# A nanobody against human Protein C10: side chains at the interface

The starting design was a 115-residue nanobody that sat with all three CDR loops against a largely helical face of human Protein C10. Every structure and binding effect described here was computed, and none was measured.

Target sequence: ASASTQPAALSAEQAKVVLAEVIQAFSAPENAVRMDEARDNACNDMGKMLQFVLPVATQIQQEVIKAYGFSCDGEGVLKFARLVKSYEAQDPEIASLSGKLKALFLPPMTLPPHGPAAGGSVAAS

Starting nanobody: QLQLVESGGGLVQAGGSMRLSCAASRNSYLYYMGWHRQAPGKQRELVAKITPLRPDYADSVKGRFTISRDNTKNTVYLQMNSLKVEDTAVYYCAAESIGDLRLYWGQGTQVTVSS

Residues are numbered sequentially along each chain, without an antibody numbering scheme. In CDR1, Tyr29 lay against the target's Leu50 and the loop bearing Leu106, Pro107 and Met109, while the binder's Tyr31 and Tyr32 met target Leu78. In CDR2, Pro52 and Leu53 rested along the target helix around Pro55 and Thr58. In CDR3, Ile98 touched target Leu106, and the binder's Leu101 leaned on target Ala81 and Lys85. Salt bridges joined binder Lys49 to target Glu75 and binder Glu96 to target Arg82.

## The CDRs across the helical face

Modeling suggested that, upon the Leu101Glu mutation in CDR3, the binder lost a great deal of affinity. Leucine had rested against target Ala81 and Lys85, whereas the variant could not be placed reliably. Glutamate might seem a natural partner for that lysine, but the patch probably favored hydrocarbon against the alanine and the lysine's aliphatic stem. The starting design remained the parent sequence, the one on which the next variant was built.

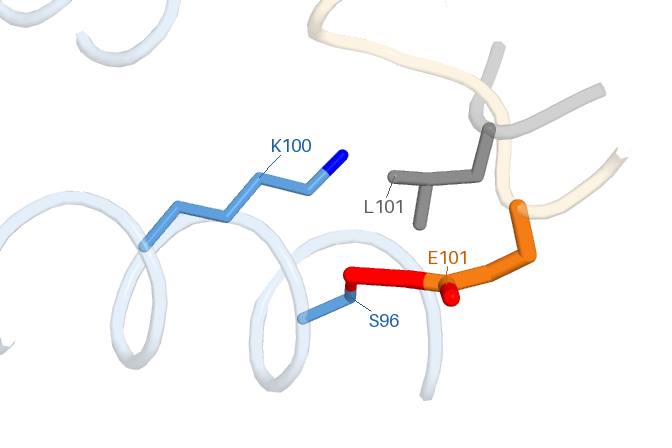
Leu101Glu with the parent superposed on the variant, showing the old side chain in gray, the new one in orange, and target Ser96 and Lys100 in blue. Here and below, any dashes link polar atoms that lie close in one sampled model; a bond that most other predictions lack is treated as absent in the text.

After Tyr29Met, Pro52Met and Leu53Asn together, predicted binding was sharply reduced, and the variant was dropped. The original CDR1 and CDR2 side chains had covered a mostly nonpolar stretch that included target Leu50, Leu54, Pro55 and Thr58. No dependable pose emerged, and the loss could not be assigned to any one mutation.

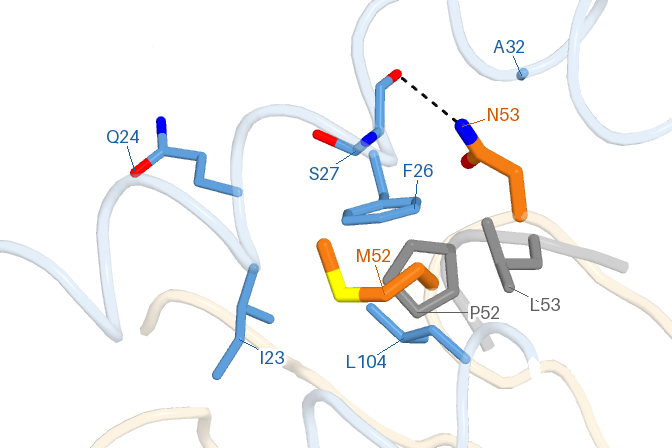
Leu53Asn and Pro52Met with the parent superposed on the variant, alongside target Ile23, Gln24, Phe26, Ser27, Ala32 and Leu104.

Binding under Gly99Tyr was predicted to improve slightly. This CDR3 glycine had offered only a backbone hydrogen bond to target Lys102. Tyrosine instead lay against target Leu106, Pro107 and Met109 and hydrogen-bonded to the Pro107 backbone, while binder Tyr29 exchanged target Met109 for Met49 and Leu54. Fuller coverage of the nonpolar loop plausibly explained the gain, and the variant became the parent sequence.

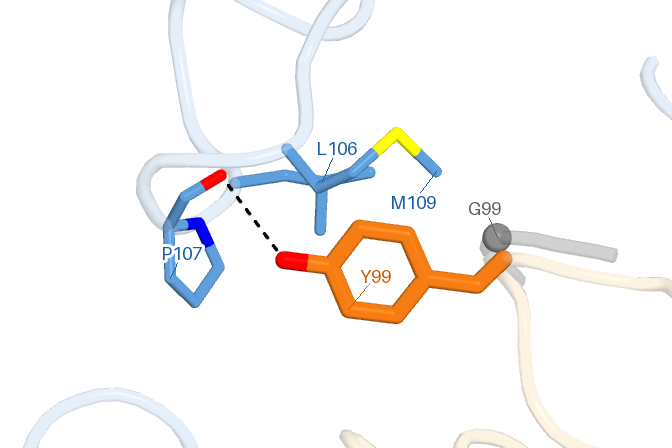
Gly99Tyr beside target Leu106, Pro107 and Met109.

## CDR1 and CDR2 around target Thr58 and Gly74

The calculations suggested that Tyr31Thr cost the binder much of its affinity. The CDR1 ring had bridged target Leu54, Thr58, Gly74, Val77 and Leu78, with a hydrogen bond to the Gly74 backbone. Threonine was presumably too short to span these helices, although the variant had no trustworthy pose to inspect. Tyrosine stayed.

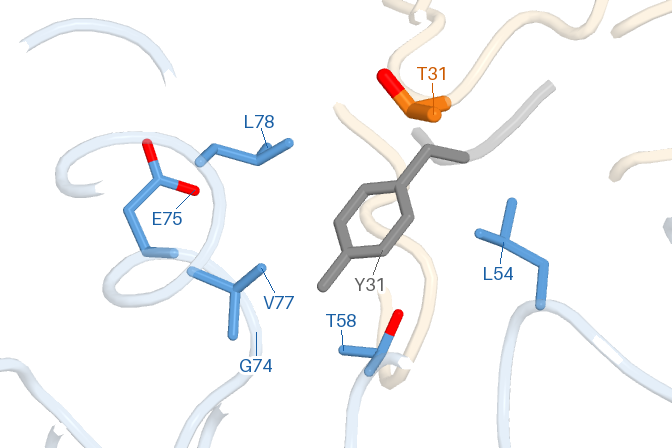
Tyr31Thr with target Leu54, Thr58, Gly74, Glu75, Val77 and Leu78.

After Leu53Ser in CDR2, computed binding fell steeply, so leucine was kept. It had fitted against target Thr58, Gln59 and Gly74, and with serine the binder's placement became uncertain. A small hydroxyl side chain probably could not replace the nonpolar surface that leucine buried.

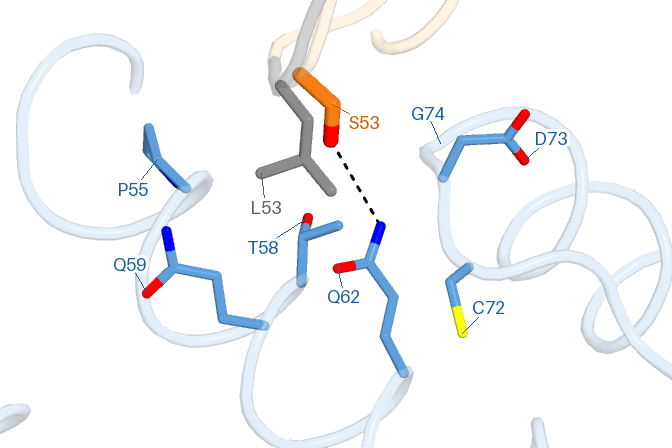
Leu53Ser among target Pro55, Thr58, Gln59, Gln62, Cys72, Asp73 and Gly74.

Under Tyr29Leu, Tyr31Phe and Thr51Asp, predicted binding was roughly preserved. Leu29 held target Leu50 and Pro107 and reached Met46, but gave up Met49, Leu54 and Leu106. Phe31 kept most of the tyrosine's packing without its hydrogen bond. In CDR2, Asp51 bonded to the backbone of target Gly74 where threonine had bonded to that of Asp73, and binder Lys49 lost its salt bridge. The ring at position 31 seemed to matter more than the hydroxyl, though the mutations may have offset one another. None was adopted from this variant.

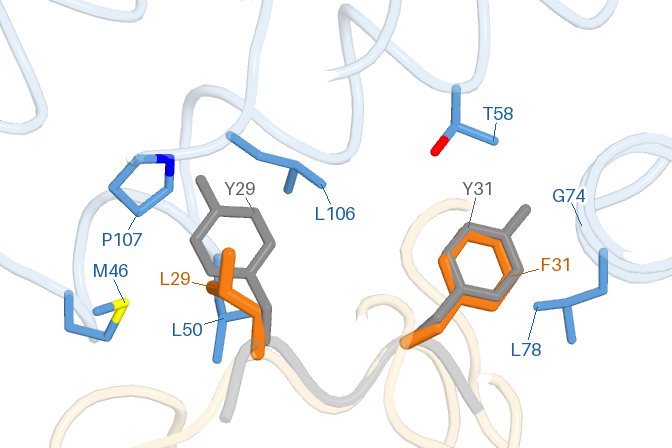
Tyr29Leu and Tyr31Phe with target Met46, Leu50, Thr58, Gly74, Leu78, Leu106 and Pro107.

Modeling indicated that, upon Tyr31Asn, the binder lost affinity heavily. No convincing arrangement replaced the one in which the ring lay between target Thr58 and Leu78. Asparagine, like threonine, can form hydrogen bonds but lacks a broad flat face, which again pointed to a need for aromatic bulk. The parent sequence stood.

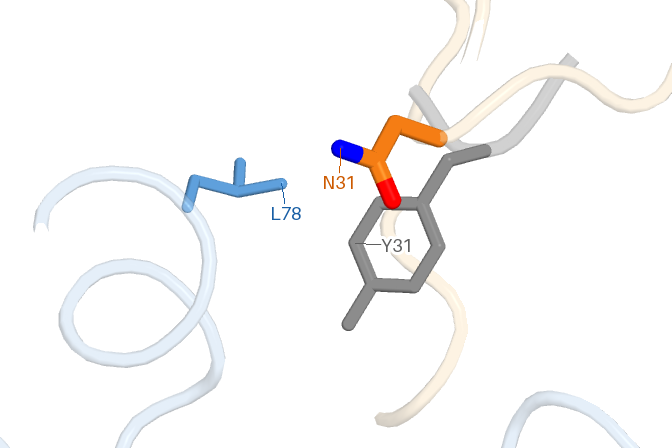
Tyr31Asn with the parent superposed on the variant, near target Leu78.

## Target Leu78 to Lys85 and the neighboring loop

After Asp100Thr in CDR3, predicted binding was essentially unchanged, and aspartate stayed. Both residues hydrogen-bonded to target Lys85 through their own backbone, which probably explained why the side chain and its charge counted for little.

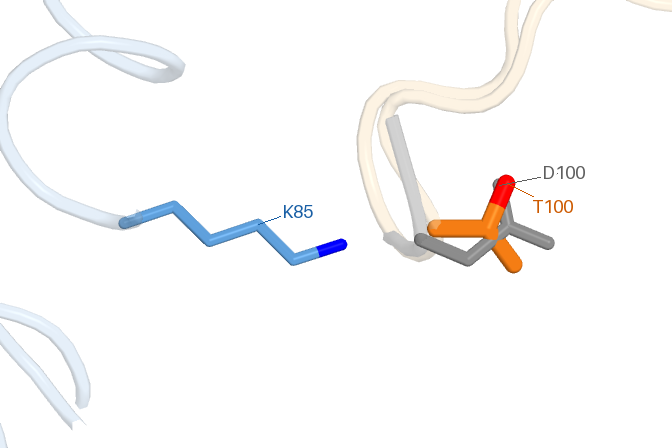
Asp100Thr next to target Lys85.

Binding under Tyr32Trp was computed to improve, and this CDR1 mutation entered the parent sequence. Tyrosine had sat against target Leu78, yet tryptophan only grazed Leu78 and Arg82. Binder Tyr99 gained a backbone hydrogen bond to target Lys102, while binder Tyr29 and Thr51 lost packing against target Met49 and Gly74, respectively. These contacts did not readily explain the improvement.

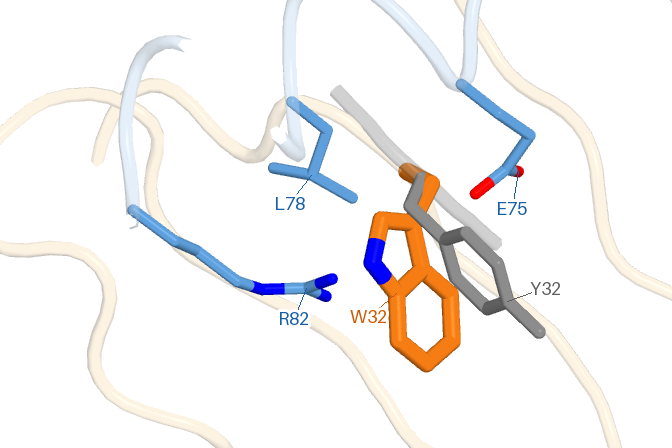
Tyr32Trp with target Glu75, Leu78 and Arg82.

The models suggested that, with Ile98Met in CDR3, the binder retained about the same affinity. Isoleucine had contacted target Leu106, and the longer, more flexible methionine also reached Leu54 and Phe105. Other contacts came and went, including the loss of binder Tyr99's bond to target Lys102, so the changes may have cancelled. The parent sequence was left as it was.

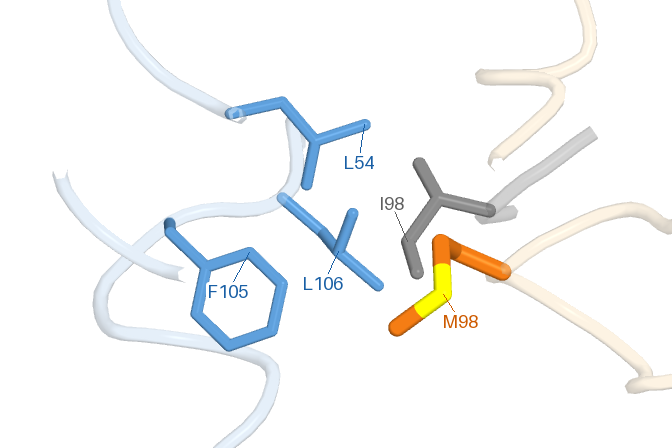
Ile98Met with target Leu54, Phe105 and Leu106.

## Between target Met46 and Pro107

After Tyr29Phe, Thr51Asp and Ile98Met together, predicted binding improved, and all three were carried forward. Phe29 kept target Leu50, Leu106 and Pro107 and traded Met46 for Met49 and Leu54, a greasy setting that should suit a ring without a hydroxyl. Met98 added target Phe105, while Asp51, like the threonine before it, only brushed the target. Ile98Met had been neutral alone, so the gain could have come from either other mutation or from the combination.

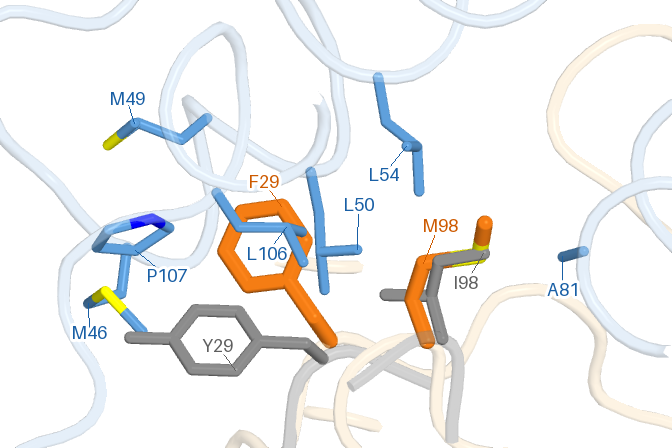
Tyr29Phe and Ile98Met among target Met46, Met49, Leu50, Leu54, Ala81, Leu106 and Pro107.

Under Leu30Ile, Leu53Val and Tyr99Ser, modeled binding was severely impaired, and the variant was set aside. Position 30 in CDR1 stayed marginal to the interface. Val53 made only glancing contacts where leucine had pressed against target Thr58, Gln59 and Asp73. Ser99 gave up the tyrosine's hold on the target loop, and binder Met98 lost target Phe105. Shortening side chains at separate patches probably hurt, but their shares could not be separated.

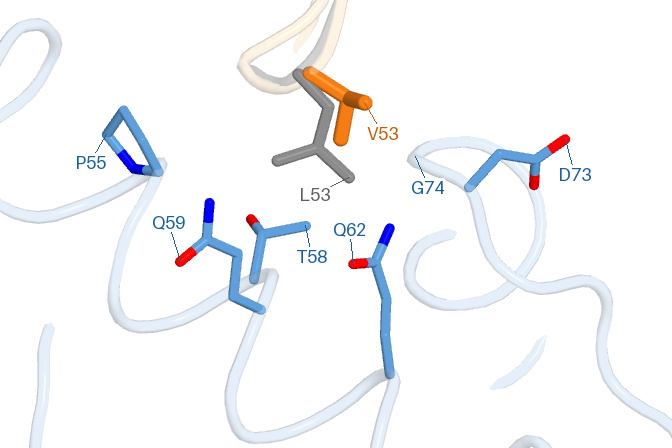
Leu53Val with target Pro55, Thr58, Gln59, Gln62, Asp73 and Gly74.

Modeling suggested that Asn27Ser in CDR1 left affinity about where it was. Serine still touched target Met46 but lacked asparagine's hydrogen bond to its backbone, implying that this bond contributed little. Asparagine was retained.

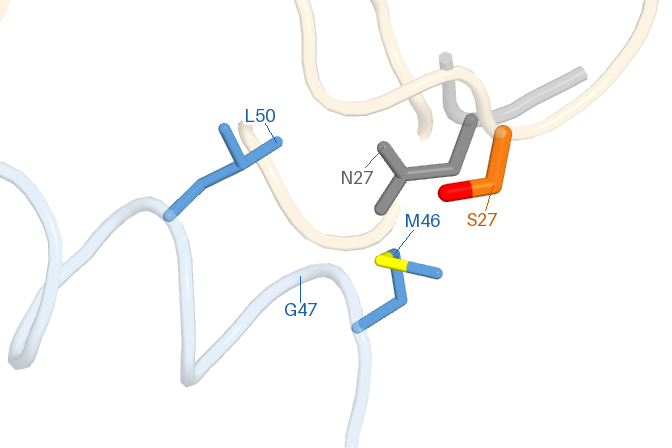
Asn27Ser beside target Met46, Gly47 and Leu50.

## The CDR3 and CDR2 flanks

After Met98Ile, Tyr99Glu and Asp100Thr, predicted binding was reduced, and the parent sequence was kept. Ile98 lost target Phe105 and only skimmed Leu106. Glu99 kept the backbone bond to target Lys102 and touched Leu106 and Thr110, but lost Pro107 and Met109. Thr100 preserved the bond to target Lys85. Exchanges at binder positions 98 and 100 had been neutral in earlier backgrounds, making a charge against the nonpolar loop a reasonable suspect, though this variant did not isolate it.

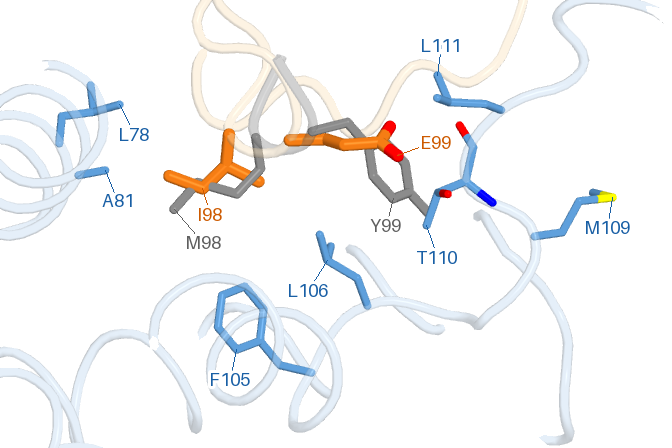
Tyr99Glu and Met98Ile with target Leu78, Ala81, Phe105, Leu106, Met109, Thr110 and Leu111.

Binding under Leu53Asn alone was predicted to be greatly impaired, so leucine stayed. Its close fit against target Thr58, Gln59 and Asp73 gave way to faint contacts, and binder Tyr31 lost its hydrogen bond to target Gly74. Asparagine is close to leucine in size, so together with serine it suggested that this CDR2 site needed nonpolar character as well as bulk.

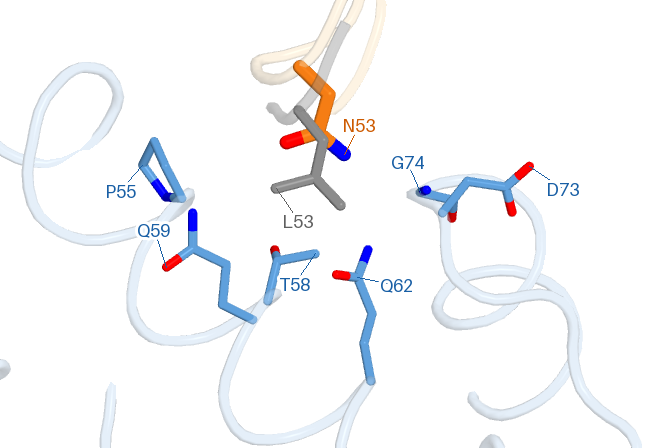
Leu53Asn with target Pro55, Thr58, Gln59, Gln62, Asp73 and Gly74.

The calculations indicated that, upon Leu101Ser, the binder lost affinity, and the mutation was discarded. The nanobody adopted a different pose, in which serine found no consistent partner to replace target Ala81 and Lys85. As with glutamate, the likely cause was the removal of a hydrophobic anchor for CDR3.

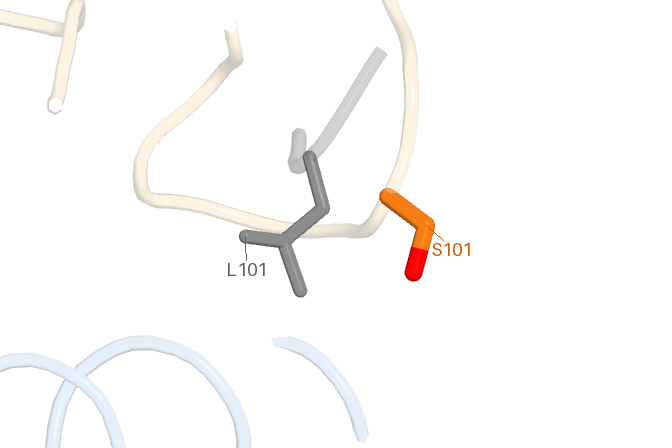
Leu101Ser with the parent superposed on the variant and no target residue near enough to be drawn.

After Asp100Trp, computed binding was about the same, and aspartate was kept. The backbone bond to target Lys85 persisted, and the indole reached target Thr110, Leu111, Pro112 and Pro113. Contacts elsewhere were reshuffled, with binder Phe29 losing target Leu54 and binder Met98 gaining it. The added surface brought no evident benefit, for reasons the contacts did not reveal.

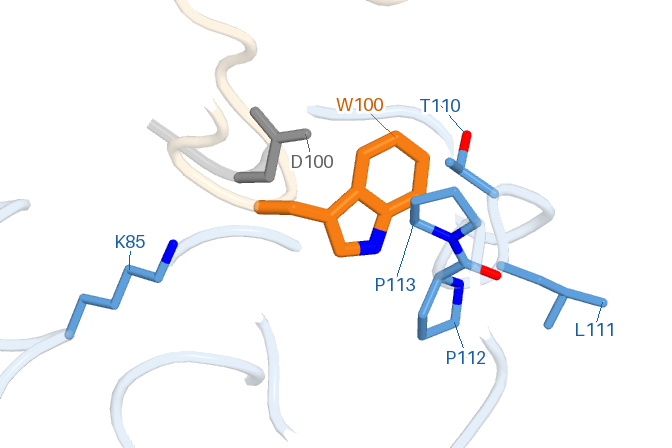
Asp100Trp with target Lys85, Thr110, Leu111, Pro112 and Pro113.

## The interface as a whole

The best design overall carried Tyr29Phe, Tyr32Trp, Thr51Asp, Ile98Met and Gly99Tyr. It was predicted to bind far better than the starting design, with moderate confidence in the modeled interface.

Final nanobody: QLQLVESGGGLVQAGGSMRLSCAASRNSFLYWMGWHRQAPGKQRELVAKIDPLRPDYADSVKGRFTISRDNTKNTVYLQMNSLKVEDTAVYYCAAESMYDLRLYWGQGTQVTVSS

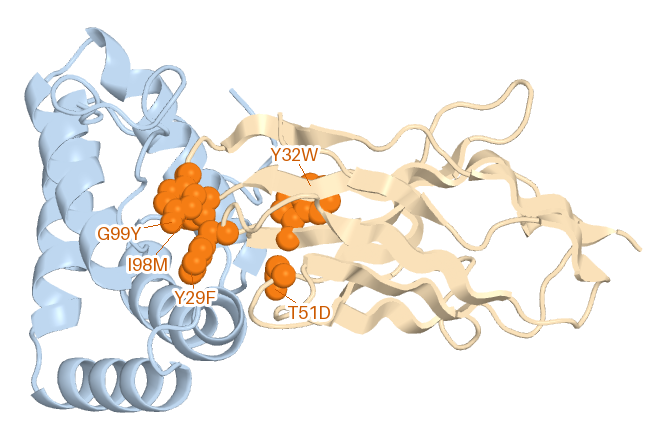
The final complex, with the target in pale blue, the binder in pale orange, and side chains that differ from the start as orange spheres.

The predictions favored a binder that covered this target with hydrophobic side chains from all three CDRs. The clearest preferences were an aromatic ring at position 31 between target Thr58 and Leu78, leucine at 53 against target Thr58 and Gln59, and leucine at 101 against target Ala81 and Lys85. Tyrosine at binder position 99 helped slightly, apparently by covering the target's Leu106 to Met109 loop, and tryptophan at binder position 32 helped without a clear structural reason. The binder's Phe29, Asp51 and Met98 were favored as a set.

Salt bridges from binder Lys49, Arg54 and Glu96 to target Glu75, Asp73 and Arg82, respectively, accompanied this packing but were never tested directly. Binder positions 27 and 100 tolerated the replacements tried without rewarding them. Above all, the predictions argued against small polar residues at binder positions 31, 53 and 101, and against glutamate at 101 even with a target lysine close by.